Designing a Minibinder for an Archaeal ParE Toxin

A phenylalanine projects from a helix of the target, flanked by charged residues and close to a strand. The target is the ParE toxin of an archaeal type II toxin-antitoxin system, parDE, and the binder is a 90-residue miniprotein. All structures and effects on binding here are computed, so they are plausible guesses rather than measurements.

Target sequence: MFALQLSRTAQRALDKLPPNIARKIFTHLEELKRDPYRPRPLVDIAPVAGSENMYRLRVGKLRVEYEVDEKINIIKLLKIFSKKRKSDYR

Starting binder: SEEEKRKIIEKIIKQMIKQVKKAIKKAKKKGNKKAKKLLKKLLKALKKVLKNGGAGFPEMPASLFSLNVLLDAFKGSSKDVIAIFFFPIQ

Folding the sequences together gives this model.
């Protein structure tokens, strides 16, 4: 079980979300806290390319970038952003 | 080292206690008895873990509350829930 820390950037992004979307994010984060490394239902994650300790959690159109500090069992939420619709570059 | 890790955890718990105390004061001013009661339980648990040198962190405080339970207690205010988990990132 891990505790969450939120960066100022992640906090601001969460503050802007509608309550129903924030609730969905919180449901996924609650499961992430149990094991931030193992992909499973509600934990659709992959490592961030070029980083040893950064991961990305997918929640619908939203992405949560996080870092795991195993020494103190903390998940640091770094930023939360929408997947921009890929423009139809043919 | 283990002692250095313990000092870091104790600092995090003290920061969490500070945020929870602020949330209790806010809940009291707004007359939100449900949030106040839940936060007082969380505060008591955090103080116990701190007295035990961080023993049981983060499992003990993390197991005592759900993000969605807190969201419900704050009547859908994600800002109030998020503030409890905000910590500076280095």
């Amino acid at each position: 079980m891990f505790a969450l820390q939120l960066s100022r950037t992640a906090q601001r992004a969460l503050d802007k979300l509608p309550p129903n979307i924030a609730r969905k994010i919180f449901t996924h984060l609650e499961e992430l806290k149990r094991d931030p490394y193992r992909p499973r239902p509600l934990v659709d994650i992959a490592p961030v390319a070029g980083s040893e300790n950064m991961y990305r959690l997918r929640v619908g159109k939203l992405r949560v970038e996080y870092e795991v500090d195993e020494k103190i069992n903390i998940i640091k939420l770094l930023k939360i952003f929408s997947k921009k619709r890929k423009s139809d570059y043919r | 080292s283990e002692e250095e890790k313990r000092k870091i955890i104790e600092k995090i718990i003290k920061q969490m206690i500070k945020q929870v105390k602020k949330a209790i004061k806010k809940a009291k001013k707004k007359g939100n008895k449900k949030a106040k009661k839940l936060l007082k339980k969380l505060l008591k648990a955090l103080k116990k873990v701190l007295k035990n040198g961080g023993a049981g962190f983060p499992e003990m405080p993390a197991s005592l509350f759900s993000l969605n339970v807190l969201l419900d207690a704050f009547k859908g205010s994600s800002k109030d829930v998020i503030a409890i988990f905000f910590f500076p990132i280095q």

Each round makes three replacements in the parent, the best binder so far, so no outcome can be pinned on one alone. Replaced residues are always the binder's, and the partners they touch are the target's.

Round 1. Binder Ile82 in helix 5 and Phe86 in the following loop both rest on target Leu6 and Gln11, while loop residue Phe65 grazes Glu30. If the parent acquires p.Phe65Tyr + p.Ile82Arg + p.Phe86Arg, which way does binding move?

Result: Sharply downward, most likely. No reliable complex emerges, perhaps because a charge at position 82 suits its largely hydrophobic surroundings poorly.

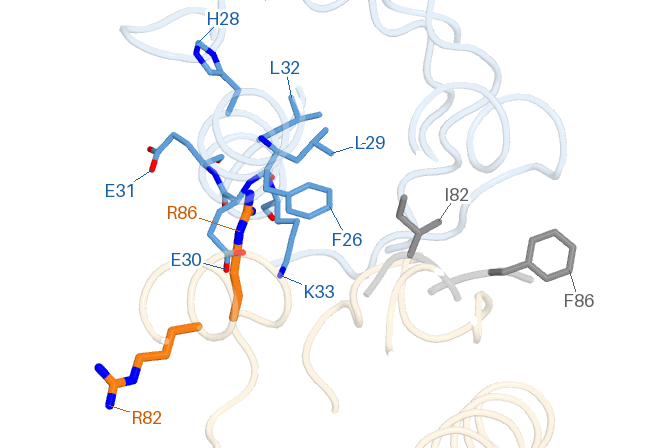
The p.Ile82Arg + p.Phe86Arg replacements are laid onto the parent's pose, old side chains gray and new ones orange, with target Phe26, Glu30 and Lys33 in blue. Only one of the repeated predictions is pictured each time, with dashes for its possible hydrogen bonds; the text counts only contacts that most of the models share.

Round 2. Binder Glu59 in helix 3 touches target Met1, Phe65 brushes Glu30, and Ile89 in the tail meets Ser7 and Lys76. What would you anticipate from p.Glu59Gln + p.Phe65Tyr + p.Ile89Phe?

Result: A predicted decline. Phe89 additionally reaches target Gln5, Leu6 and Leu78, but binder Pro58 leaves Phe2, Ala3 and Asn73, a loss that may outweigh the gain.

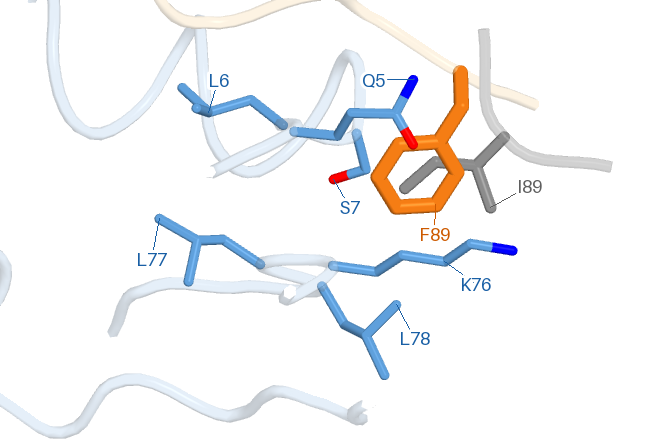
The p.Ile89Phe replacement appears with target Gln5, Ser7, Lys76 and Leu78.

Round 3. Binder Lys5 in helix 1 hydrogen-bonds to the backbone of target Lys71, while loop residues Phe65 and Gly76 skim Glu30 and Pro19. Is binding preserved in p.Lys5Met + p.Phe65Trp + p.Gly76Asn?

Result: No, it is predicted to fall steeply. The binder's placement is uncertain, although methionine's side chain could not supply that hydrogen bond.

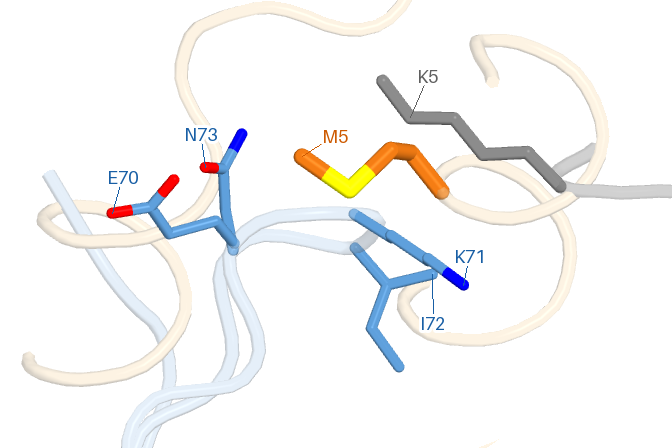
The p.Lys5Met replacement is overlaid on the parent's pose beside target Lys71 and Ile72.

Round 4. In helix 4, binder Leu67 leans on target Phe26 and Asn68 hydrogen-bonds to Thr27, while in helix 5 Ile82 covers Leu6, Gln11, Leu14 and Asp15. Where does binding go with p.Leu67Glu + p.Asn68Ala + p.Ile82Gly?

Result: Downward, most likely. Glu67 forms a salt bridge with target Lys33 but sits near the like charge of Glu30. Losing the Thr27 bond and most packing at position 82 probably adds to the cost.

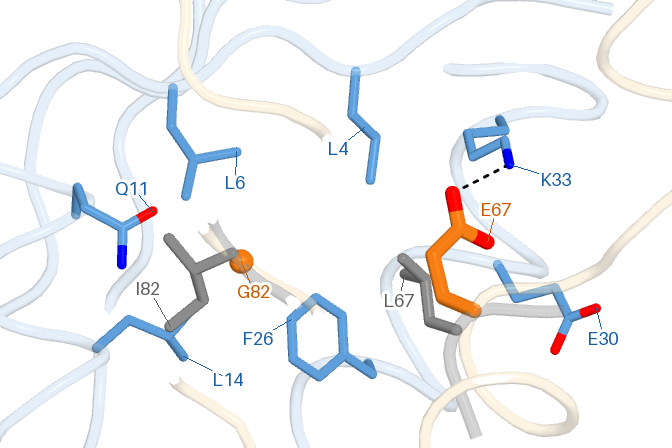
The p.Leu67Glu + p.Ile82Gly replacements appear with target Leu14, Phe26, Glu30 and Lys33.

Round 5. Binder Ala62 in helix 3 touches target Met1, Asp72 in helix 4 pairs with Arg23, and Phe85 in helix 5 grazes the Leu6 strand. What would you expect of p.Ala62Val + p.Asp72Trp + p.Phe85Tyr?

Result: A large predicted decline, with no dependable pose. Removing the salt bridge to target Arg23 is one possible cause.

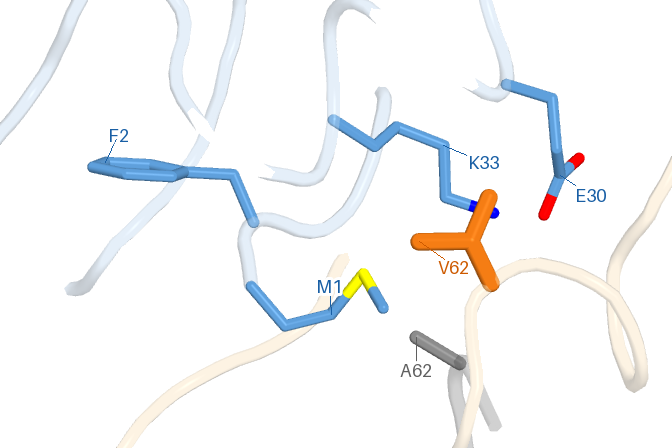
The p.Ala62Val replacement is laid onto the parent's pose near target Met1 and Lys33.

Round 6. Binder Ile9 in helix 1 contacts target Ile72, Phe65 brushes Glu30, and Leu67 lies against Phe26. Does binding survive p.Ile9Val + p.Phe65Asp + p.Leu67Ala?

Result: Predicted binding is greatly reduced, and the pose is unresolved. Shrinking two hydrophobic side chains while putting an acid near target Glu30 may be responsible.

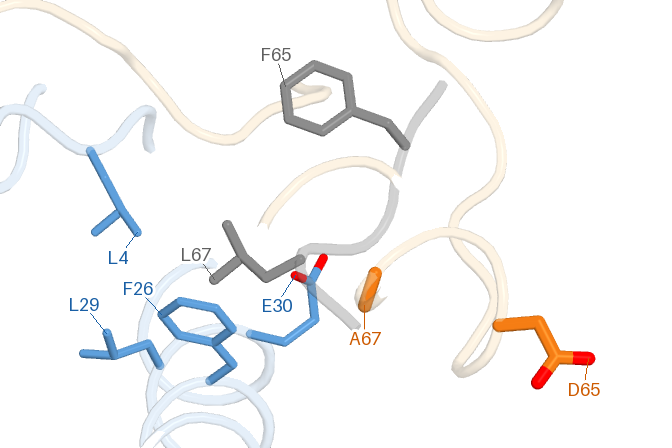
The p.Phe65Asp + p.Leu67Ala replacements are overlaid on the parent's pose with target Phe26 and Glu30.

Round 7. Binder Lys5 touches target Lys71 and Ile72, Pro58 in helix 3 meets Phe2, Ala3 and Asn73, and Phe86 spans Leu6, Ser7, Arg8 and Gln11. Which way does p.Lys5Trp + p.Pro58Phe + p.Phe86Leu move binding?

Result: Downward, in the prediction. Trp5 lacks the hydrogen bond to target Lys71, Phe58 shifts toward Ile72, and Leu86 keeps only Gln11, suggesting a looser fit in several places.

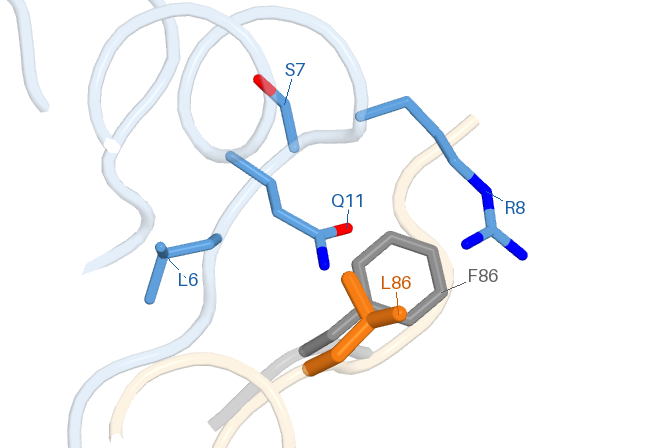
The p.Phe86Leu replacement appears with target Leu6, Ser7, Arg8 and Gln11.

Round 8. Binder Ser78 in helix 5 scarcely reaches target Leu14, Asp15, Ala22 and Phe26, while Ile82 and Phe86 share Leu6 and Gln11. What would you anticipate from p.Ser78Arg + p.Ile82Leu + p.Phe86Arg?

Result: A predicted improvement, and all three pass into the new parent. Arg78 hydrogen-bonds to the backbone of target Leu14, Asp15 and Leu17, plausibly capping a helix end whose free carbonyls welcome positive charge. Both Arg78 and Leu82 press against target Phe26. Arg86 hydrogen-bonds to target Gln11, despite the like charge of nearby Arg8.

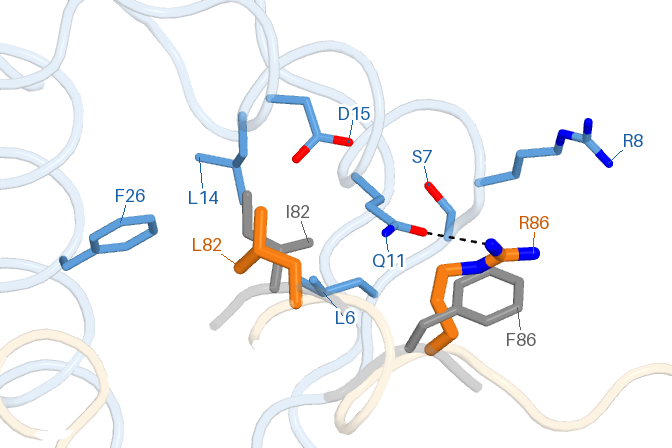
The p.Ile82Leu + p.Phe86Arg replacements appear with target Leu6, Arg8, Gln11, Leu14 and Phe26.

Round 9. Binder Pro58 and Glu59 cover the target's first residues, and Leu82 nestles among target Leu6, Gln11, Leu14 and Phe26. Is binding preserved in p.Pro58Glu + p.Glu59Arg + p.Leu82Pro?

Result: No, it is expected to drop sharply, and no convincing complex forms. Proline lacks a backbone amide hydrogen and may disrupt helix 5.

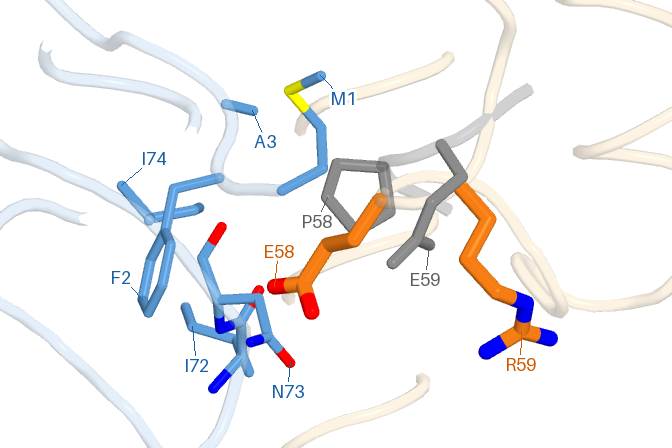
The p.Pro58Glu + p.Glu59Arg replacements are laid onto the parent's pose by target Met1, Phe2, Ala3 and Asn73.

Round 10. Binder Leu82 reaches target Phe26, Phe85 now shares a backbone hydrogen bond with Leu6, and Arg86 bonds to Gln11. Where does binding go with p.Leu82Ile + p.Phe85Leu + p.Arg86Phe?

Result: Far downward, by prediction. Ile82 misses target Leu6 and Phe26, Leu85 loses the backbone bond, and Phe86 turns toward Leu4. The grip on the target strand seems to slip.

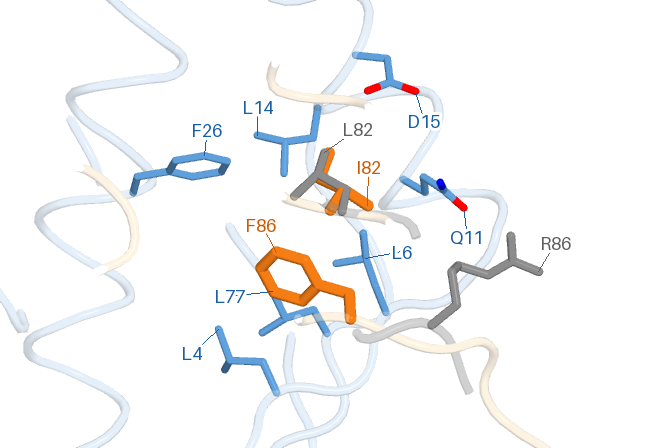
The p.Leu82Ile + p.Arg86Phe replacements appear with target Leu4, Leu6, Gln11 and Leu14, the parent laid onto the new pose.

Round 11. Binder loop residue Ser66 touches target Glu30, Arg78 bonds to the helix end around Asp15, and Leu82 sits against Leu14. What would you expect of p.Ser66Ile + p.Arg78Gln + p.Leu82Val?

Result: A steep predicted decline. Val82 keeps the same partners, but Ile66 has no stable contact and Gln78 drops the bond to target Asp15. A neutral amide may cap this helix less well than arginine.

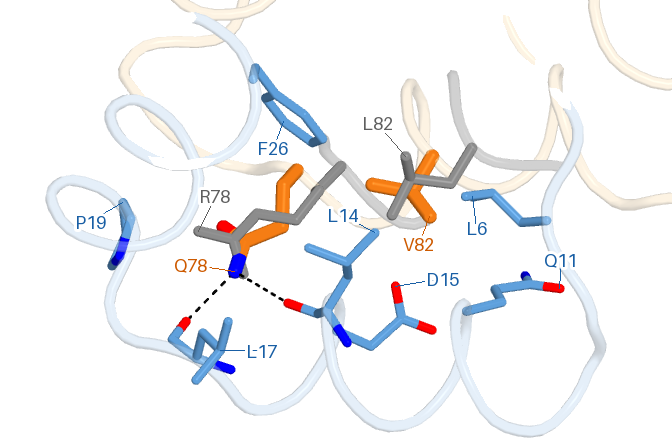
The p.Arg78Gln + p.Leu82Val replacements appear with target Leu14, Asp15, Leu17 and Phe26.

Round 12. In helix 3, binder Phe57 lies on target Ile74 and Glu59 on Met1, while Arg86 in the tail bonds to Gln11. Does binding hold in p.Phe57Glu + p.Glu59Lys + p.Arg86Trp?

Result: No, modelled binding is much weaker. Binder positions 57 to 59 lose their packing, and Trp86 touches target Arg8 and Gln11 without the hydrogen bond. Glutamate probably makes a poor partner for hydrophobic Ile74.

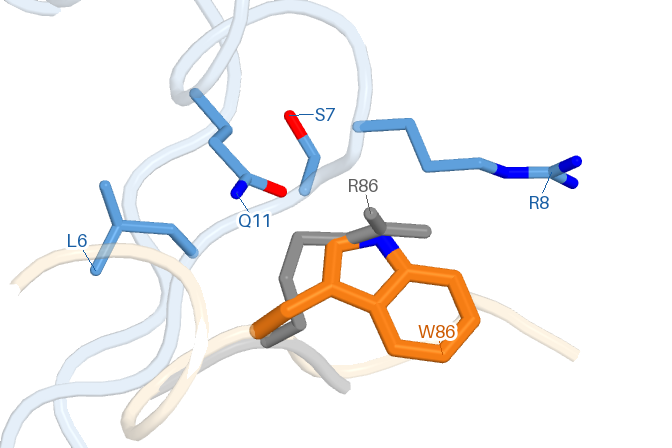
The p.Arg86Trp replacement appears with target Leu6, Arg8 and Gln11.

Round 13. Binder Leu67 contacts target Phe26, Ala83 in helix 5 skims Gln11, and Phe87 in the tail lies along Gln5 to Ser7 and Lys76, bonding backbone to backbone with Leu6. Which way does p.Leu67Glu + p.Ala83Pro + p.Phe87Ile send binding?

Result: Sharply downward, it is predicted, with no trustworthy pose. A proline within a helix and an acid near target Glu30 are both suspects.

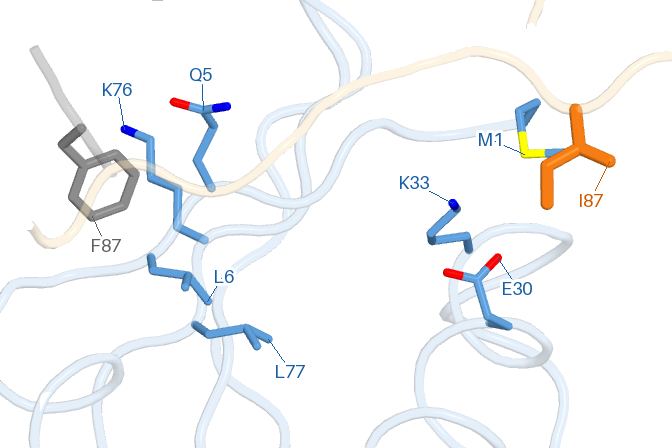
The p.Phe87Ile replacement is overlaid on the parent's pose with target Gln5, Leu6 and Lys76.

Round 14. Binder Leu82 and Phe87 both contact target Leu6, and tail residue Pro88 grazes Gln5. What would you anticipate from p.Leu82Lys + p.Phe87Ile + p.Pro88Tyr?

Result: A large computed decline, without a settled pose. Like arginine earlier, lysine at 82 would presumably bury a charge among hydrophobic groups.

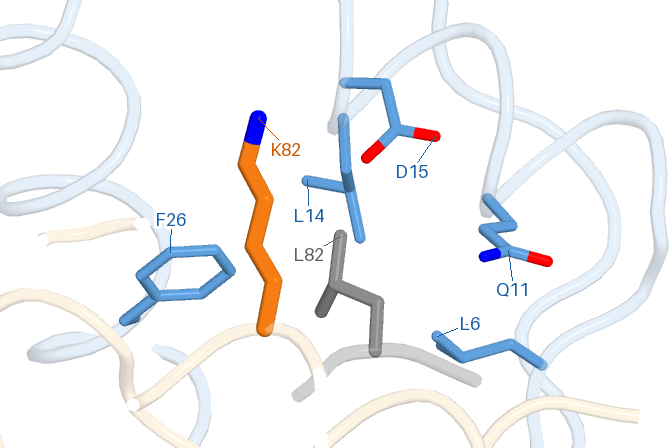
The p.Leu82Lys replacement is laid onto the parent's pose among target Leu6, Leu14 and Phe26.

Round 15. Binder Lys79 in helix 5 brushes target Gln11 and Asp15, Phe85 holds Leu6, and Arg86 bonds to Gln11. Is binding preserved in p.Lys79Gln + p.Phe85Leu + p.Arg86Met?

Result: No, it is predicted to weaken. Gln79 gains a hydrogen bond to target Asp15, but Met86 leaves Gln11 for Leu4 and Phe26. Leu85 again lacks the backbone bond to target Leu6, which may matter more than the gain.

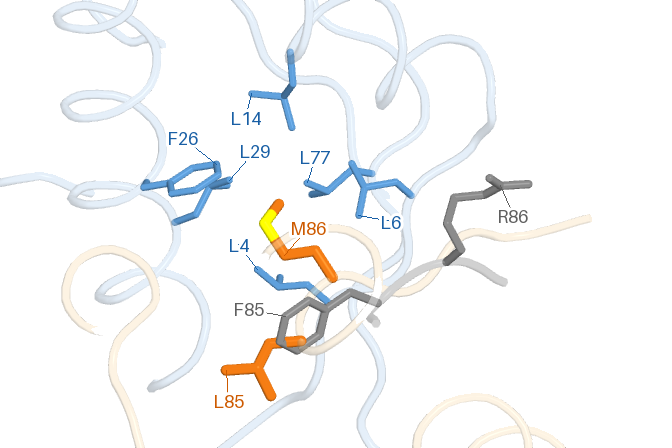
The p.Phe85Leu + p.Arg86Met replacements appear with target Leu4, Leu6 and Phe26, the parent laid onto the new pose.

Round 16. Binder Lys5 meets target Lys71 and Ile72, Ser66 meets Glu30, and Leu67 rests on Phe26. Where does binding go with p.Lys5Gln + p.Ser66Lys + p.Leu67Arg?

Result: Far downward, in the model, and placement is unreliable. Any attraction to target Glu30 apparently fails to make up for losing leucine's hydrophobic contact.

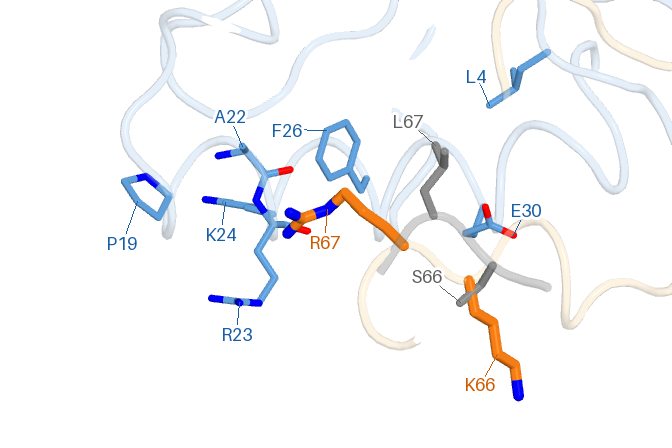
The p.Ser66Lys + p.Leu67Arg replacements are overlaid on the parent's pose near target Arg23, Phe26 and Glu30.

Round 17. Binder Leu82 and Phe85 both press on target Leu6, while Ala83 just reaches Gln11. What would you expect of p.Leu82Phe + p.Ala83Leu + p.Phe85Ala?

Result: A large predicted decline. Phe82 retains leucine's partners, but Ala85 keeps only the backbone bond to target Leu6, and binder Arg78 loses its bond to Asp15. Crowding at 82 and lost bulk at 85 could both contribute.

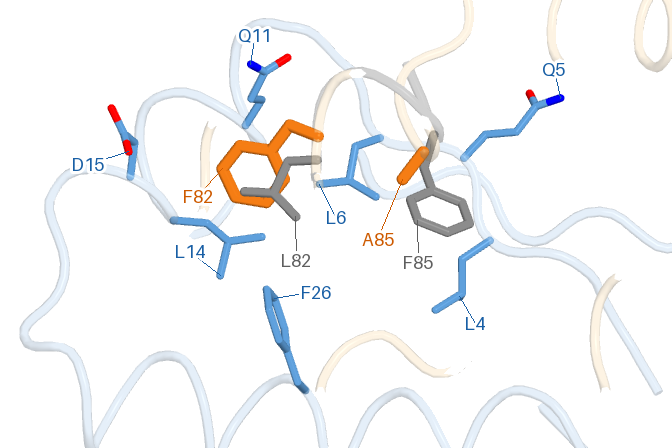
The p.Leu82Phe + p.Phe85Ala replacements appear with target Leu6, Leu14, Asp15 and Phe26.

Round 18. Binder Lys5 touches target Lys71 and Ile72, Leu82 bridges Leu6, Leu14 and Phe26, and Phe87 follows the Leu6 strand. Does binding hold in p.Lys5Ala + p.Leu82Ala + p.Phe87Ile?

Result: No, it is expected to fall greatly, and no clear pose emerges. Alanine may underfill the space at 82, though the earlier glycine variant kept a pose, so size is an incomplete explanation.

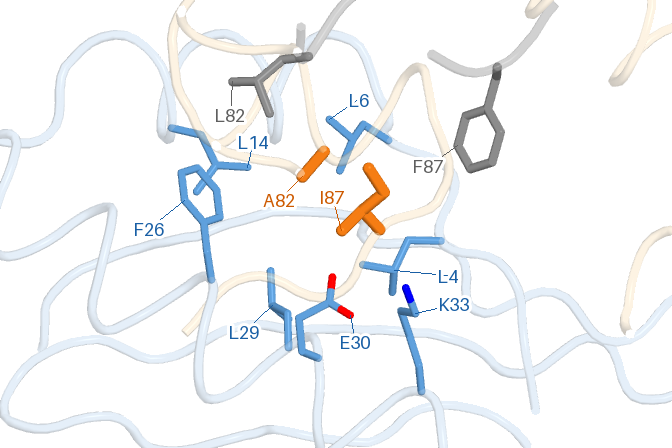
The p.Leu82Ala + p.Phe87Ile replacements are laid onto the parent's pose with target Leu6, Leu14 and Phe26.

Round 19. In helix 3, binder Pro58 touches target Phe2, Ala3 and Asn73, and Pro61 has no regular partner, while Phe87 lies along the Leu6 strand. Which way does binding move with p.Pro58Ala + p.Pro61Val + p.Phe87Ile?

Result: Strongly upward, by prediction, and all three are kept. Ala58 retains target Asn73, Val61 reaches Ala3, and the backbone of binder Ala62 gains a hydrogen bond to Lys33. Ile87 preserves the backbone bond to target Leu6 and still contacts Gln5 and Lys76. Removing two prolines may let helix 3 seat better. Ile87 also occurs in three much poorer variants, so its own contribution is unclear.

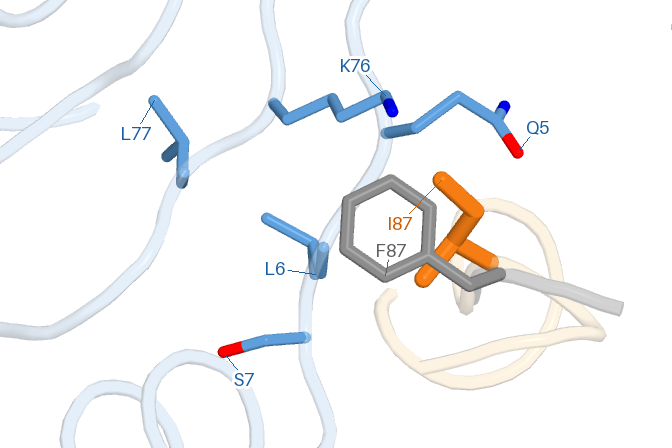
The p.Phe87Ile replacement appears with target Gln5, Leu6, Ser7 and Lys76.

The best design overall comes from round 19 and carries p.Pro58Ala + p.Pro61Val + p.Ser78Arg + p.Ile82Leu + p.Phe86Arg + p.Phe87Ile. It is predicted to bind far better than the start, with a confidently modelled interface.

Final binder: SEEEKRKIIEKIIKQMIKQVKKAIKKAKKKGNKKAKKLLKKLLKALKKVLKNGGAGFAEMVASLFSLNVLLDAFKGSRKDVLAIFRIPIQ

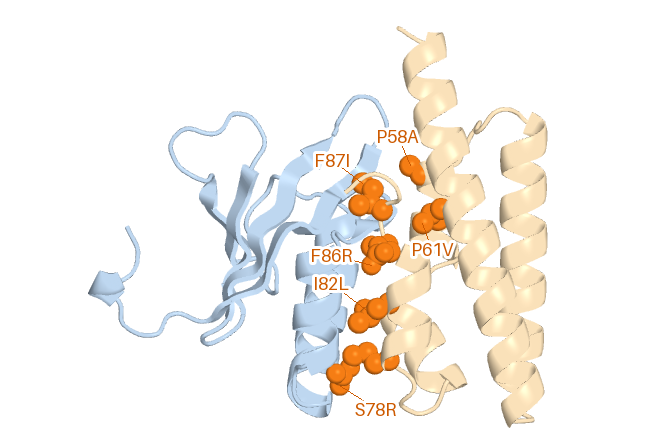
The whole final complex shows the target in pale blue, the binder in pale orange, and side chains that differ from the start as orange spheres.

What does this target want from a binder? The predictions favor surrounding target Phe26 with leucines at binder positions 67, 71 and 82, plus an arginine at 78 that bonds to the backbone of target Leu14, Asp15 and Leu17. Along the strand, they favor phenylalanine at 85 and a hydrophobic residue such as isoleucine at 87, both pairing with the backbone of target Leu6, while binder Arg86 bonds to Gln11. In helix 3, they favor keeping Phe57 against target Ile74, with alanine at 58 and valine at 61. Binder Asn68 and Asp72 supply polar links to target Thr27 and Arg23, and binder Lys5 and Ile9 cover Ile72.

Because replacements always come in groups, the warnings are inferences. The predictions disfavor charge at 57, 67 or 82, much smaller or larger side chains at 82, trimming Phe85, and proline within helix 5.